The target, a GH26 domain-containing protein from Gryllotalpicola: MAETPPIDAHATVFEIGGIEVLAGHNVAGVPFLTLARQIRDAHEAGIPIVLHWSSVNPLTHGDAGHNTAPMSVASVLPGGDNHEKYVRWLDHVAMFIEQLTDASGQPIPLVFDLFHEHAGDRFWWTVGGEHPCATPEEFDALGRFTVEYLSGLSGLRTVVYRVES

The starting design, a 65-residue minibinder: MRRRMSALERFLASYAPMLERWADRGFDVEDIAAMLRNNNARASQYSREEAIAVIREVLEERRRQ

Co-folded model of the target and the binder:
């Protein structure tokens, strides 16, 4: 569901994977203190902000590319064994986003591009390849739950969500 | 009776609605302090124990109406 404008070719993508487990650095080794500063600097310079979230695999606790464990997506859906953990992880993501404010205290507008490359085969949420970790129906449920949960949190009013096909 | 707020207390008081939302979501003050200290440069200048104490006071002040 994409009622958002196309991502500006000059937008900067910032990776927040790792924040869900309260790591000190994102999955690329950038400290979150530094990442938050870079986001504020980019916004001040008029550069559109896009977030990617290469989440730890909630079932295996391997990185986002640990895509060989069946049931990873199913385990986080409502009723799955990892659902409560996944919700806590979303709360951590929300906490990080909520503190991203400009010098006047206004929330920084951003696009949250959820589950990047989901049609491929690289990540624990992808539906492509010969042995996908998710069915298309499971991925659709994951996307709906995640957007509905985050958009229901009162502190995230300026976030625009994208789930690309 | 209120004590005079320290510089950290004044800084974190400006985040009080956000801190309250996080507490309402079930985060305890240790989790809130860890999030801020790891992800906010000004909060990172204080010890874990200092941040926890101040967050607790900010949240208690809000609960007194």
């Amino acid at each position: 569901m994409a009622e958002t404008p196309p991502i500006d070719a000059h937008a900067t993508v910032f990776e927040i994977g790792g924040i869900e487990v309260l790591a000190g650095h994102n999955v690329a080794g950038v400290p979150f203190l530094t990442l938050a500063r870079q986001i504020r600097d980019a916004h001040e310079a008029g550069i559109p902000i896009v977030l990617h979230w290469s989440s730890v695999n909630p079932l295996t606790h391997g990185d986002a590319g640990h895509n060989t464990a069946p049931m990873s997506v199913a385990s986080v859906l409502p009723g799955g064994d990892n659902h409560e953990k996944y919700v806590r992880w979303l709360d951590h993501v929300a906490m990080f986003i909520e503190q991203l404010t400009d010098a006047s205290g206004q929330p920084i507008p951003l696009v949250f591009d959820l589950f990047h490359e989901h049609a491929g085969d690289r990540f624990w949420w992808t539906v492509g390849g010969e042995h996908p970790c998710a069915t298309p129906e499971e991925f659709d449920a994951l996307g709906r739950f995640t957007v509905e949960y985050l958009s229901g949190l009162s502190g995230l009013r300026t976030v625009v969500y994208r789930v690309e096909s | 009776m209120r004590r005079r707020m320290s510089a950290l207390e004044r800084f974190l008081a400006s985040y009080a609605p956000m801190l309250e939302r996080w507490a309402d979501r079930g985060f305890d003050v240790e989790d809130i302090a860890a999030m801020l200290r790891n992800n906010n440069a000004r909060a990172s200048q204080y010890s874990r124990e200092e941040a926890i104490a101040v967050i607790r006071e900010v949240l208690e002040e809000r609960r007194r109406q």

The site was a mostly helical patch of the target, where hydrophobic Leu33, Met95 and Phe96 lay near polar Arg88, Asp91, His92, Glu98 and Gln99. The binder's first helix gathered around Glu98, its loop residue Phe27 lay across His92 and Met95, its second helix covered Met95 and Phe96, and its third reached Leu33. All structures and binding effects described here were computed, not measured.

## Design 1: positions 18, 22 and 38

Met18Ser/Trp22Leu/Asn38Leu ranked worse than the start. Binder Met18 and Trp22 had both rested against target Glu98, with Trp22 also hydrogen-bonding to it. Shrinking both plausibly weakened that patch, but the new complex could not be modelled reliably.

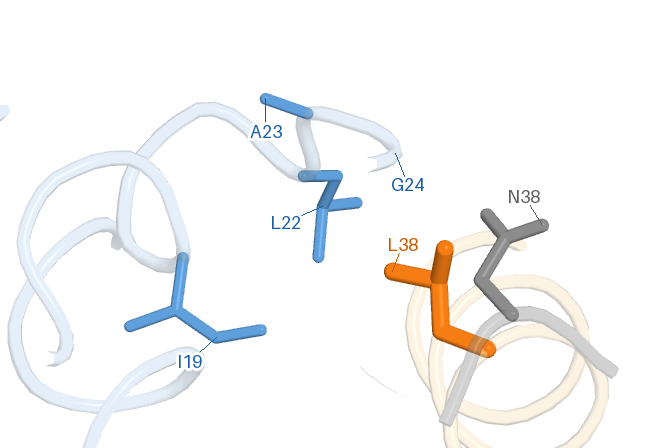
Asn38Leu near target Ile19, Leu22, Ala23 and Gly24, with the old side chain gray, the new one orange and the target blue. Only one of the repeated predictions is pictured each time, with dashes for its possible hydrogen bonds; a bond that most other predictions lack is treated as absent in the text.

## Design 2: position 39

Asn39Lys underperformed in silico. The binder's asparagine had lain against target Phe96, and a charge may be unwelcome on that hydrophobic surface. No trustworthy pose emerged to check this.

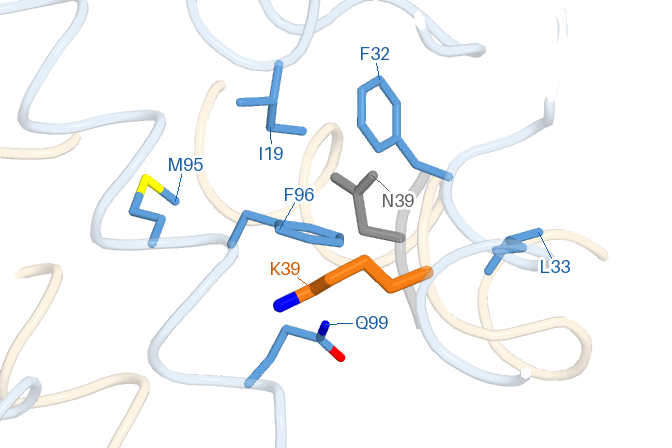
Asn39Lys with target Phe32, Leu33, Met95, Phe96 and Gln99.

## Design 3: position 35

Predicted affinity fell with Met35Ile. Binder Met35, on the second helix, had touched target Met95 and Phe96. Isoleucine branches close to the backbone and may fit less easily, though the binder's placement was too uncertain to tell.

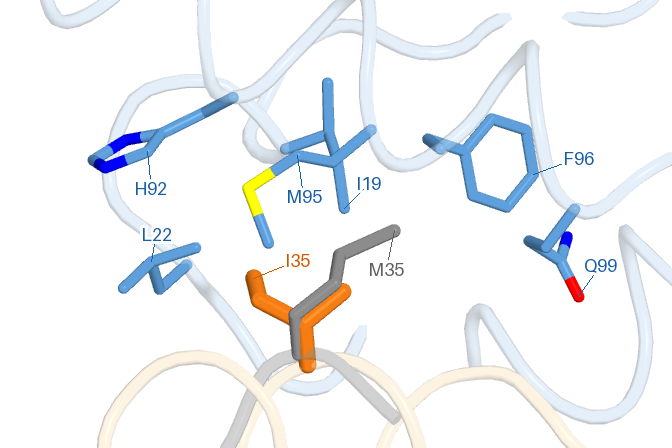
Met35Ile beside target His92, Met95, Phe96 and Gln99.

## Design 4: positions 35, 39 and 42

Met35Ala/Asn39Ile/Arg42Glu outperformed the start in silico and became the working design. Binder Ala35 kept contact with target Met95 and made a backbone hydrogen bond to Gln99, while Ile39 covered both Phe96 and Gln99. Position 42 had no lasting contact before or after. A small residue beside a hydrophobic one may suit this surface, but the three replacements share the credit.

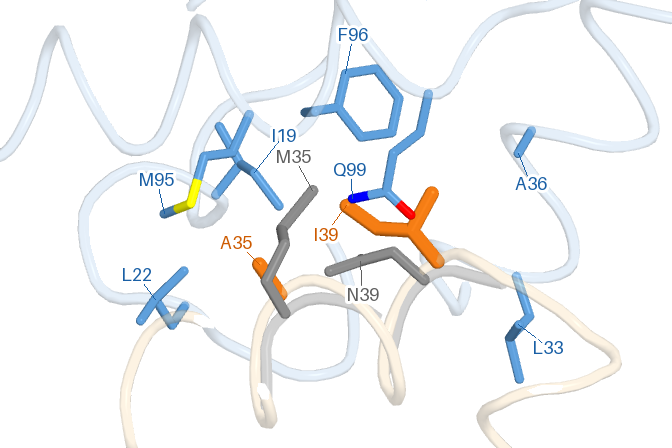
Asn39Ile and Met35Ala with target Leu33, Met95, Phe96 and Gln99.

## Design 5: positions 25, 31 and 39

Arg25Ile/Asp31Phe/Ile39Gln ranked below the working design. Binder Ile25 still touched target Leu153 but could not keep arginine's salt bridge to Glu98. Phe31 reached target His92 and Met95, and Gln39 hydrogen-bonded to Gln99, while backbone hydrogen bonds from binder Ala35 and Asn38 disappeared. The new contacts apparently did not repay the losses.

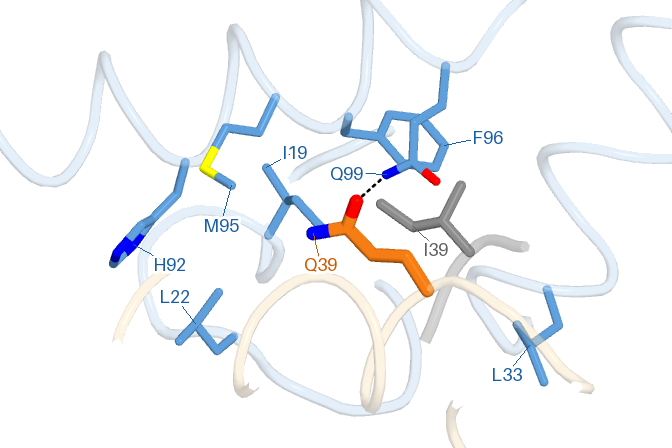
Ile39Gln among target Ile19, Met95, Phe96 and Gln99.

## Design 6: position 18

With Met18Arg alone, predicted affinity rose sharply, and this became the working design. Methionine had simply leaned on target Glu98 and Gln99, whereas arginine hydrogen-bonded to the backbone of Glu98. A long, positive hydrogen-bond donor seems well matched to this acidic spot, even though binder Ala35 and Asn38 each lost a hydrogen bond.

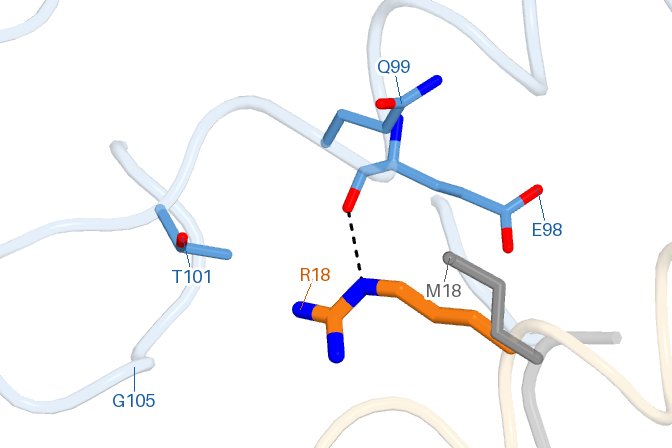
Met18Arg with target Glu98, Gln99, Thr101 and Gly105.

## Design 7: positions 18, 32 and 41

Arg18Met/Ile32Val/Ala41Leu ranked far worse. Restoring methionine removed the bond to the target's Glu98 backbone, and binder Trp22 lost its hold on Glu98 and Gln99, although Arg25 gained a salt bridge to target Asp91. Binder positions 32 and 41 made little or no contact, so the reversal at 18 was the likeliest cause.

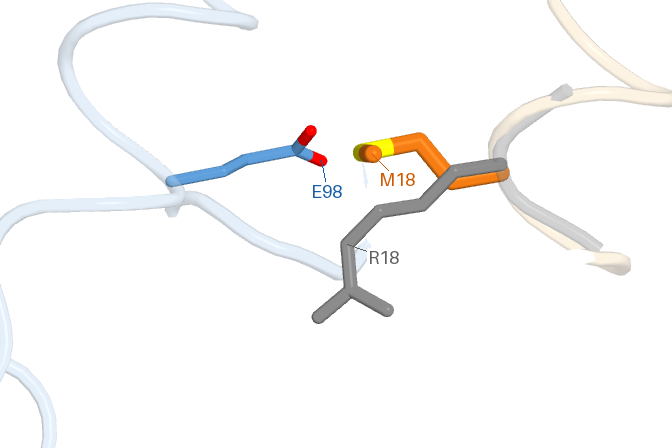
Arg18Met near target Glu98, with the old binder laid onto the new pose.

## Design 8: positions 31, 38 and 40

Asp31Glu/Asn38Gln/Asn40Ser was predicted to be strongly deleterious. Binder Glu31 gained a salt bridge to target Arg88 and a hydrogen bond to His92. Gln38 traded a backbone pairing with target Leu33 for bonds to the backbone of Leu22 and Gly24, and Ser40 only grazed the surface. Meanwhile binder Arg18 lost its Glu98 bond and Trp22 lost packing, which may have outweighed the gains.

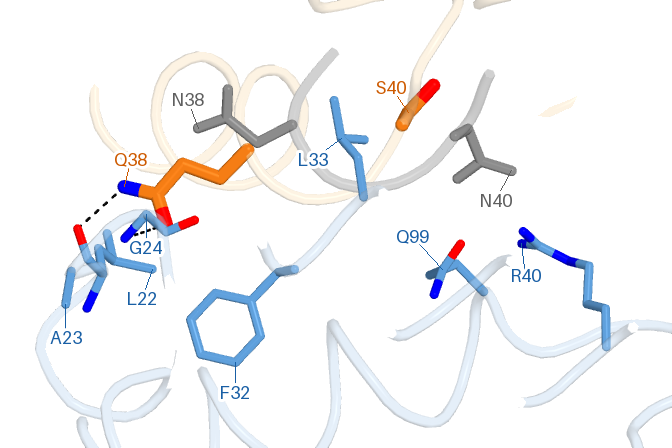
Asn38Gln and Asn40Ser with target Leu22, Gly24, Leu33, Arg40 and Gln99.

## Design 9: position 22

Trp22Phe underperformed the working design in silico. The binder's smaller ring still lay on target Met95 and Glu98, but no longer reached Gln99 and had no NH to donate to Glu98. Tryptophan's breadth and its hydrogen bond probably both mattered.

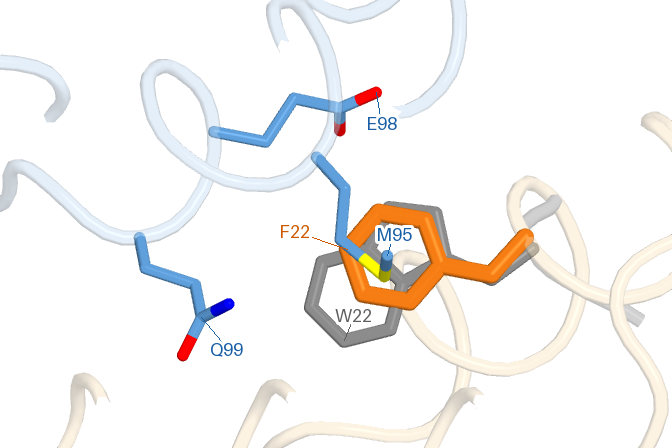
Trp22Phe against target Met95, Glu98 and Gln99.

## Design 10: positions 15, 40 and 41

Predicted affinity dropped steeply for Tyr15Asn/Asn40Ser/Ala41Leu. Binder position 15 lost its faint contact with target Gln99 and Thr101, Ser40 stayed peripheral, and Leu41 settled against target Leu33. These modest changes do not explain so large a fall.

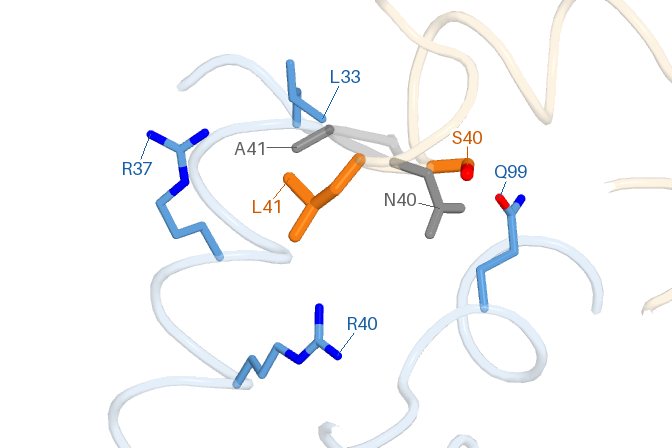
Asn40Ser and Ala41Leu near target Leu33, Arg37, Arg40 and Gln99.

## Design 11: positions 27, 35 and 40

Phe27Tyr/Ala35Asn/Asn40Ser also ranked far worse. Binder Tyr27 hydrogen-bonded to target Asp91 and the Arg88 backbone but left His92 and Met95. Asn35 bonded to the target's His92 backbone, Ser40 did little, and binder Arg25 lost its Glu98 salt bridge. The extra polar bonds may have been poor compensation for that bridge and the ring's former packing.

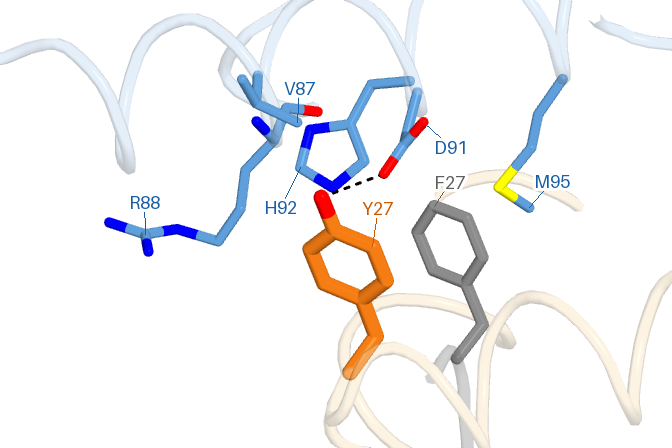
Phe27Tyr with target Arg88, Asp91, His92 and Met95.

## Design 12: positions 22, 38 and 39

Trp22Tyr/Asn38Glu/Ile39Thr underperformed badly in silico. Binder Tyr22 kept a hydrogen bond to target Glu98, but Arg18, Arg21 and Arg25 all lost their bonds to that residue. Glu38 turned toward target Leu22 and Gly24, and Thr39 held Phe96 without Gln99. One aromatic donor was seemingly no substitute for the whole network.

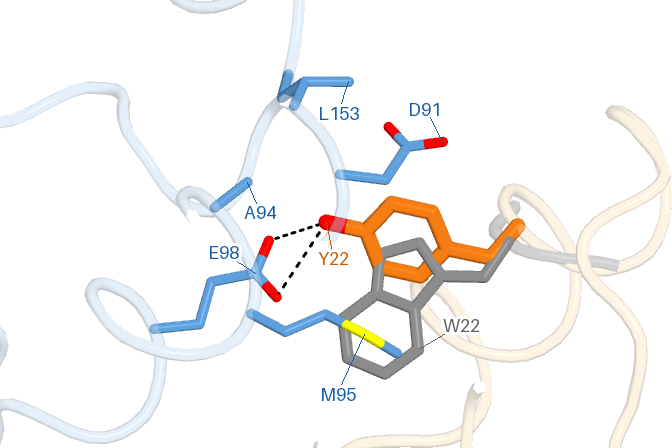
Trp22Tyr near target Asp91, Met95 and Glu98, with the old binder laid onto the new pose.

## Design 13: positions 18, 21 and 44

Arg18His/Arg21Ile/Ser44Tyr ranked far below the working design. It removed two binder arginines that had held target Glu98 and put a bulky ring where Ser44 had met target Leu33. Either could have hurt, and no dependable pose was available to distinguish them.

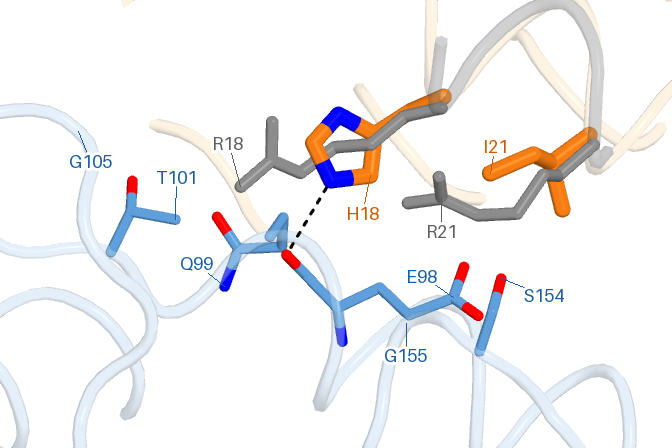
Arg18His and Arg21Ile near target Glu98, Gln99, Ser154 and Gly155.

## Design 14: positions 10, 31 and 32

Arg10Ala/Asp31Glu/Ile32Val was predicted to be beneficial and became the working design. Binder Glu31, one carbon longer than aspartate, formed a salt bridge with target Arg88, while positions 10 and 32 stayed out of steady contact. The bridge is a plausible explanation, though it was not isolated. It had also appeared in design 8, but there the contacts around Glu98 had suffered.

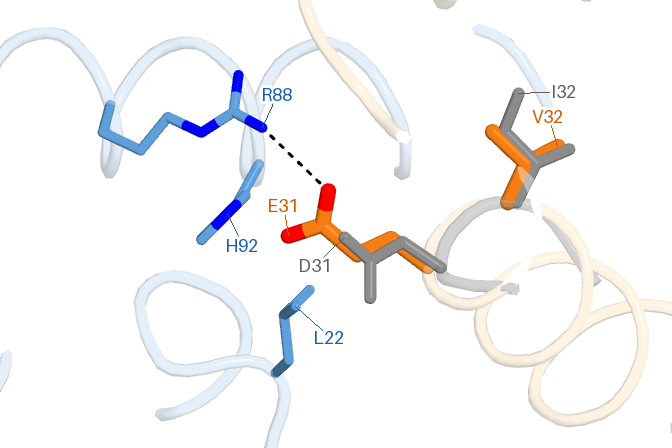
Asp31Glu and Ile32Val with target Leu22, Arg88 and His92.

## Design 15: positions 15, 22 and 40

Tyr15His/Trp22Phe/Asn40Ile sent predicted affinity down sharply. Binder His15 no longer touched target Gln99, and Phe22 retained only Met95. Ile40 could not make the hydrogen bonds to target Arg40 and Gln99 that the binder's Asn40 had formed in the working design. The binder shifted, and its Arg18 and Arg25 let go of Glu98.

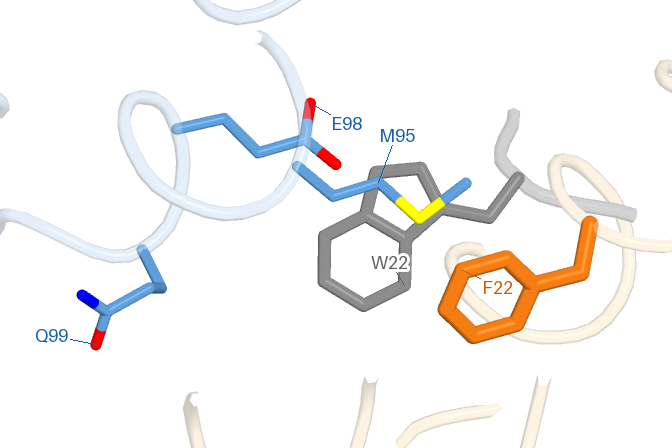
Trp22Phe beside target Met95, Glu98 and Gln99.

## Design 16: positions 25, 31 and 41

Arg25Ser/Glu31Asp/Ala41Ser ranked much worse. Binder Ser25 only brushed target Arg88, giving up arginine's contacts with Glu98 and Leu153. Asp31 lost the Arg88 salt bridge, and Ser41 remained marginal. The pose moved, and binder Arg18, Arg21 and Trp22 lost their bonds to Glu98, suggesting that these contacts support one another.

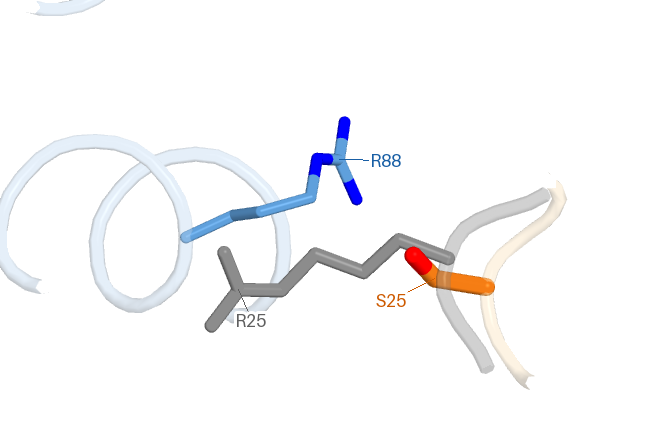
Arg25Ser near target Arg88, with the old binder laid onto the new pose.

## The overall result

Design 14 was the best overall. It carried Arg10Ala/Met18Arg/Asp31Glu/Ile32Val/Met35Ala/Asn39Ile/Arg42Glu, ranked far better than the start and had a confidently predicted interface.

Its sequence: MRRRMSALEAFLASYAPRLERWADRGFDVEEVAAALRNINAEASQYSREEAIAVIREVLEERRRQ

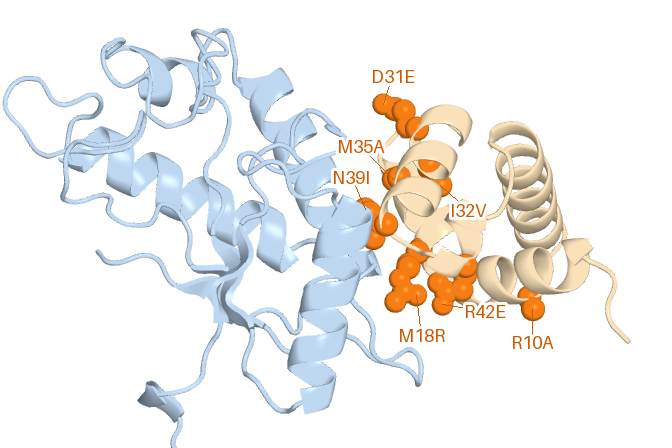
The final complex, with the target pale blue, the binder pale orange and side chains that differ from the start as orange spheres.

## What this target wants

The predictions favor surrounding target Glu98 with positive charges and hydrogen-bond donors: arginines at binder positions 18, 21 and 25, and tryptophan at 22. Arg18 and Trp22 have the clearest support, from single replacements.

Over target Met95 and Phe96, they favor nonpolar side chains: phenylalanine at binder position 27, a small alanine at 35 and isoleucine at 39. At the edges, the best model used binder Glu31 to reach target Arg88, Tyr15 and Asn40 to engage Gln99, and Asn38 and Ser44 to meet Leu33. Most of these preferences rest on grouped replacements and are less certain.

The predictions argue against a smaller ring at binder position 22, isoleucine at 35, lysine at 39 and shortening the arginines around Glu98. New contacts elsewhere did not rescue designs that lost side-chain bonds to that glutamate.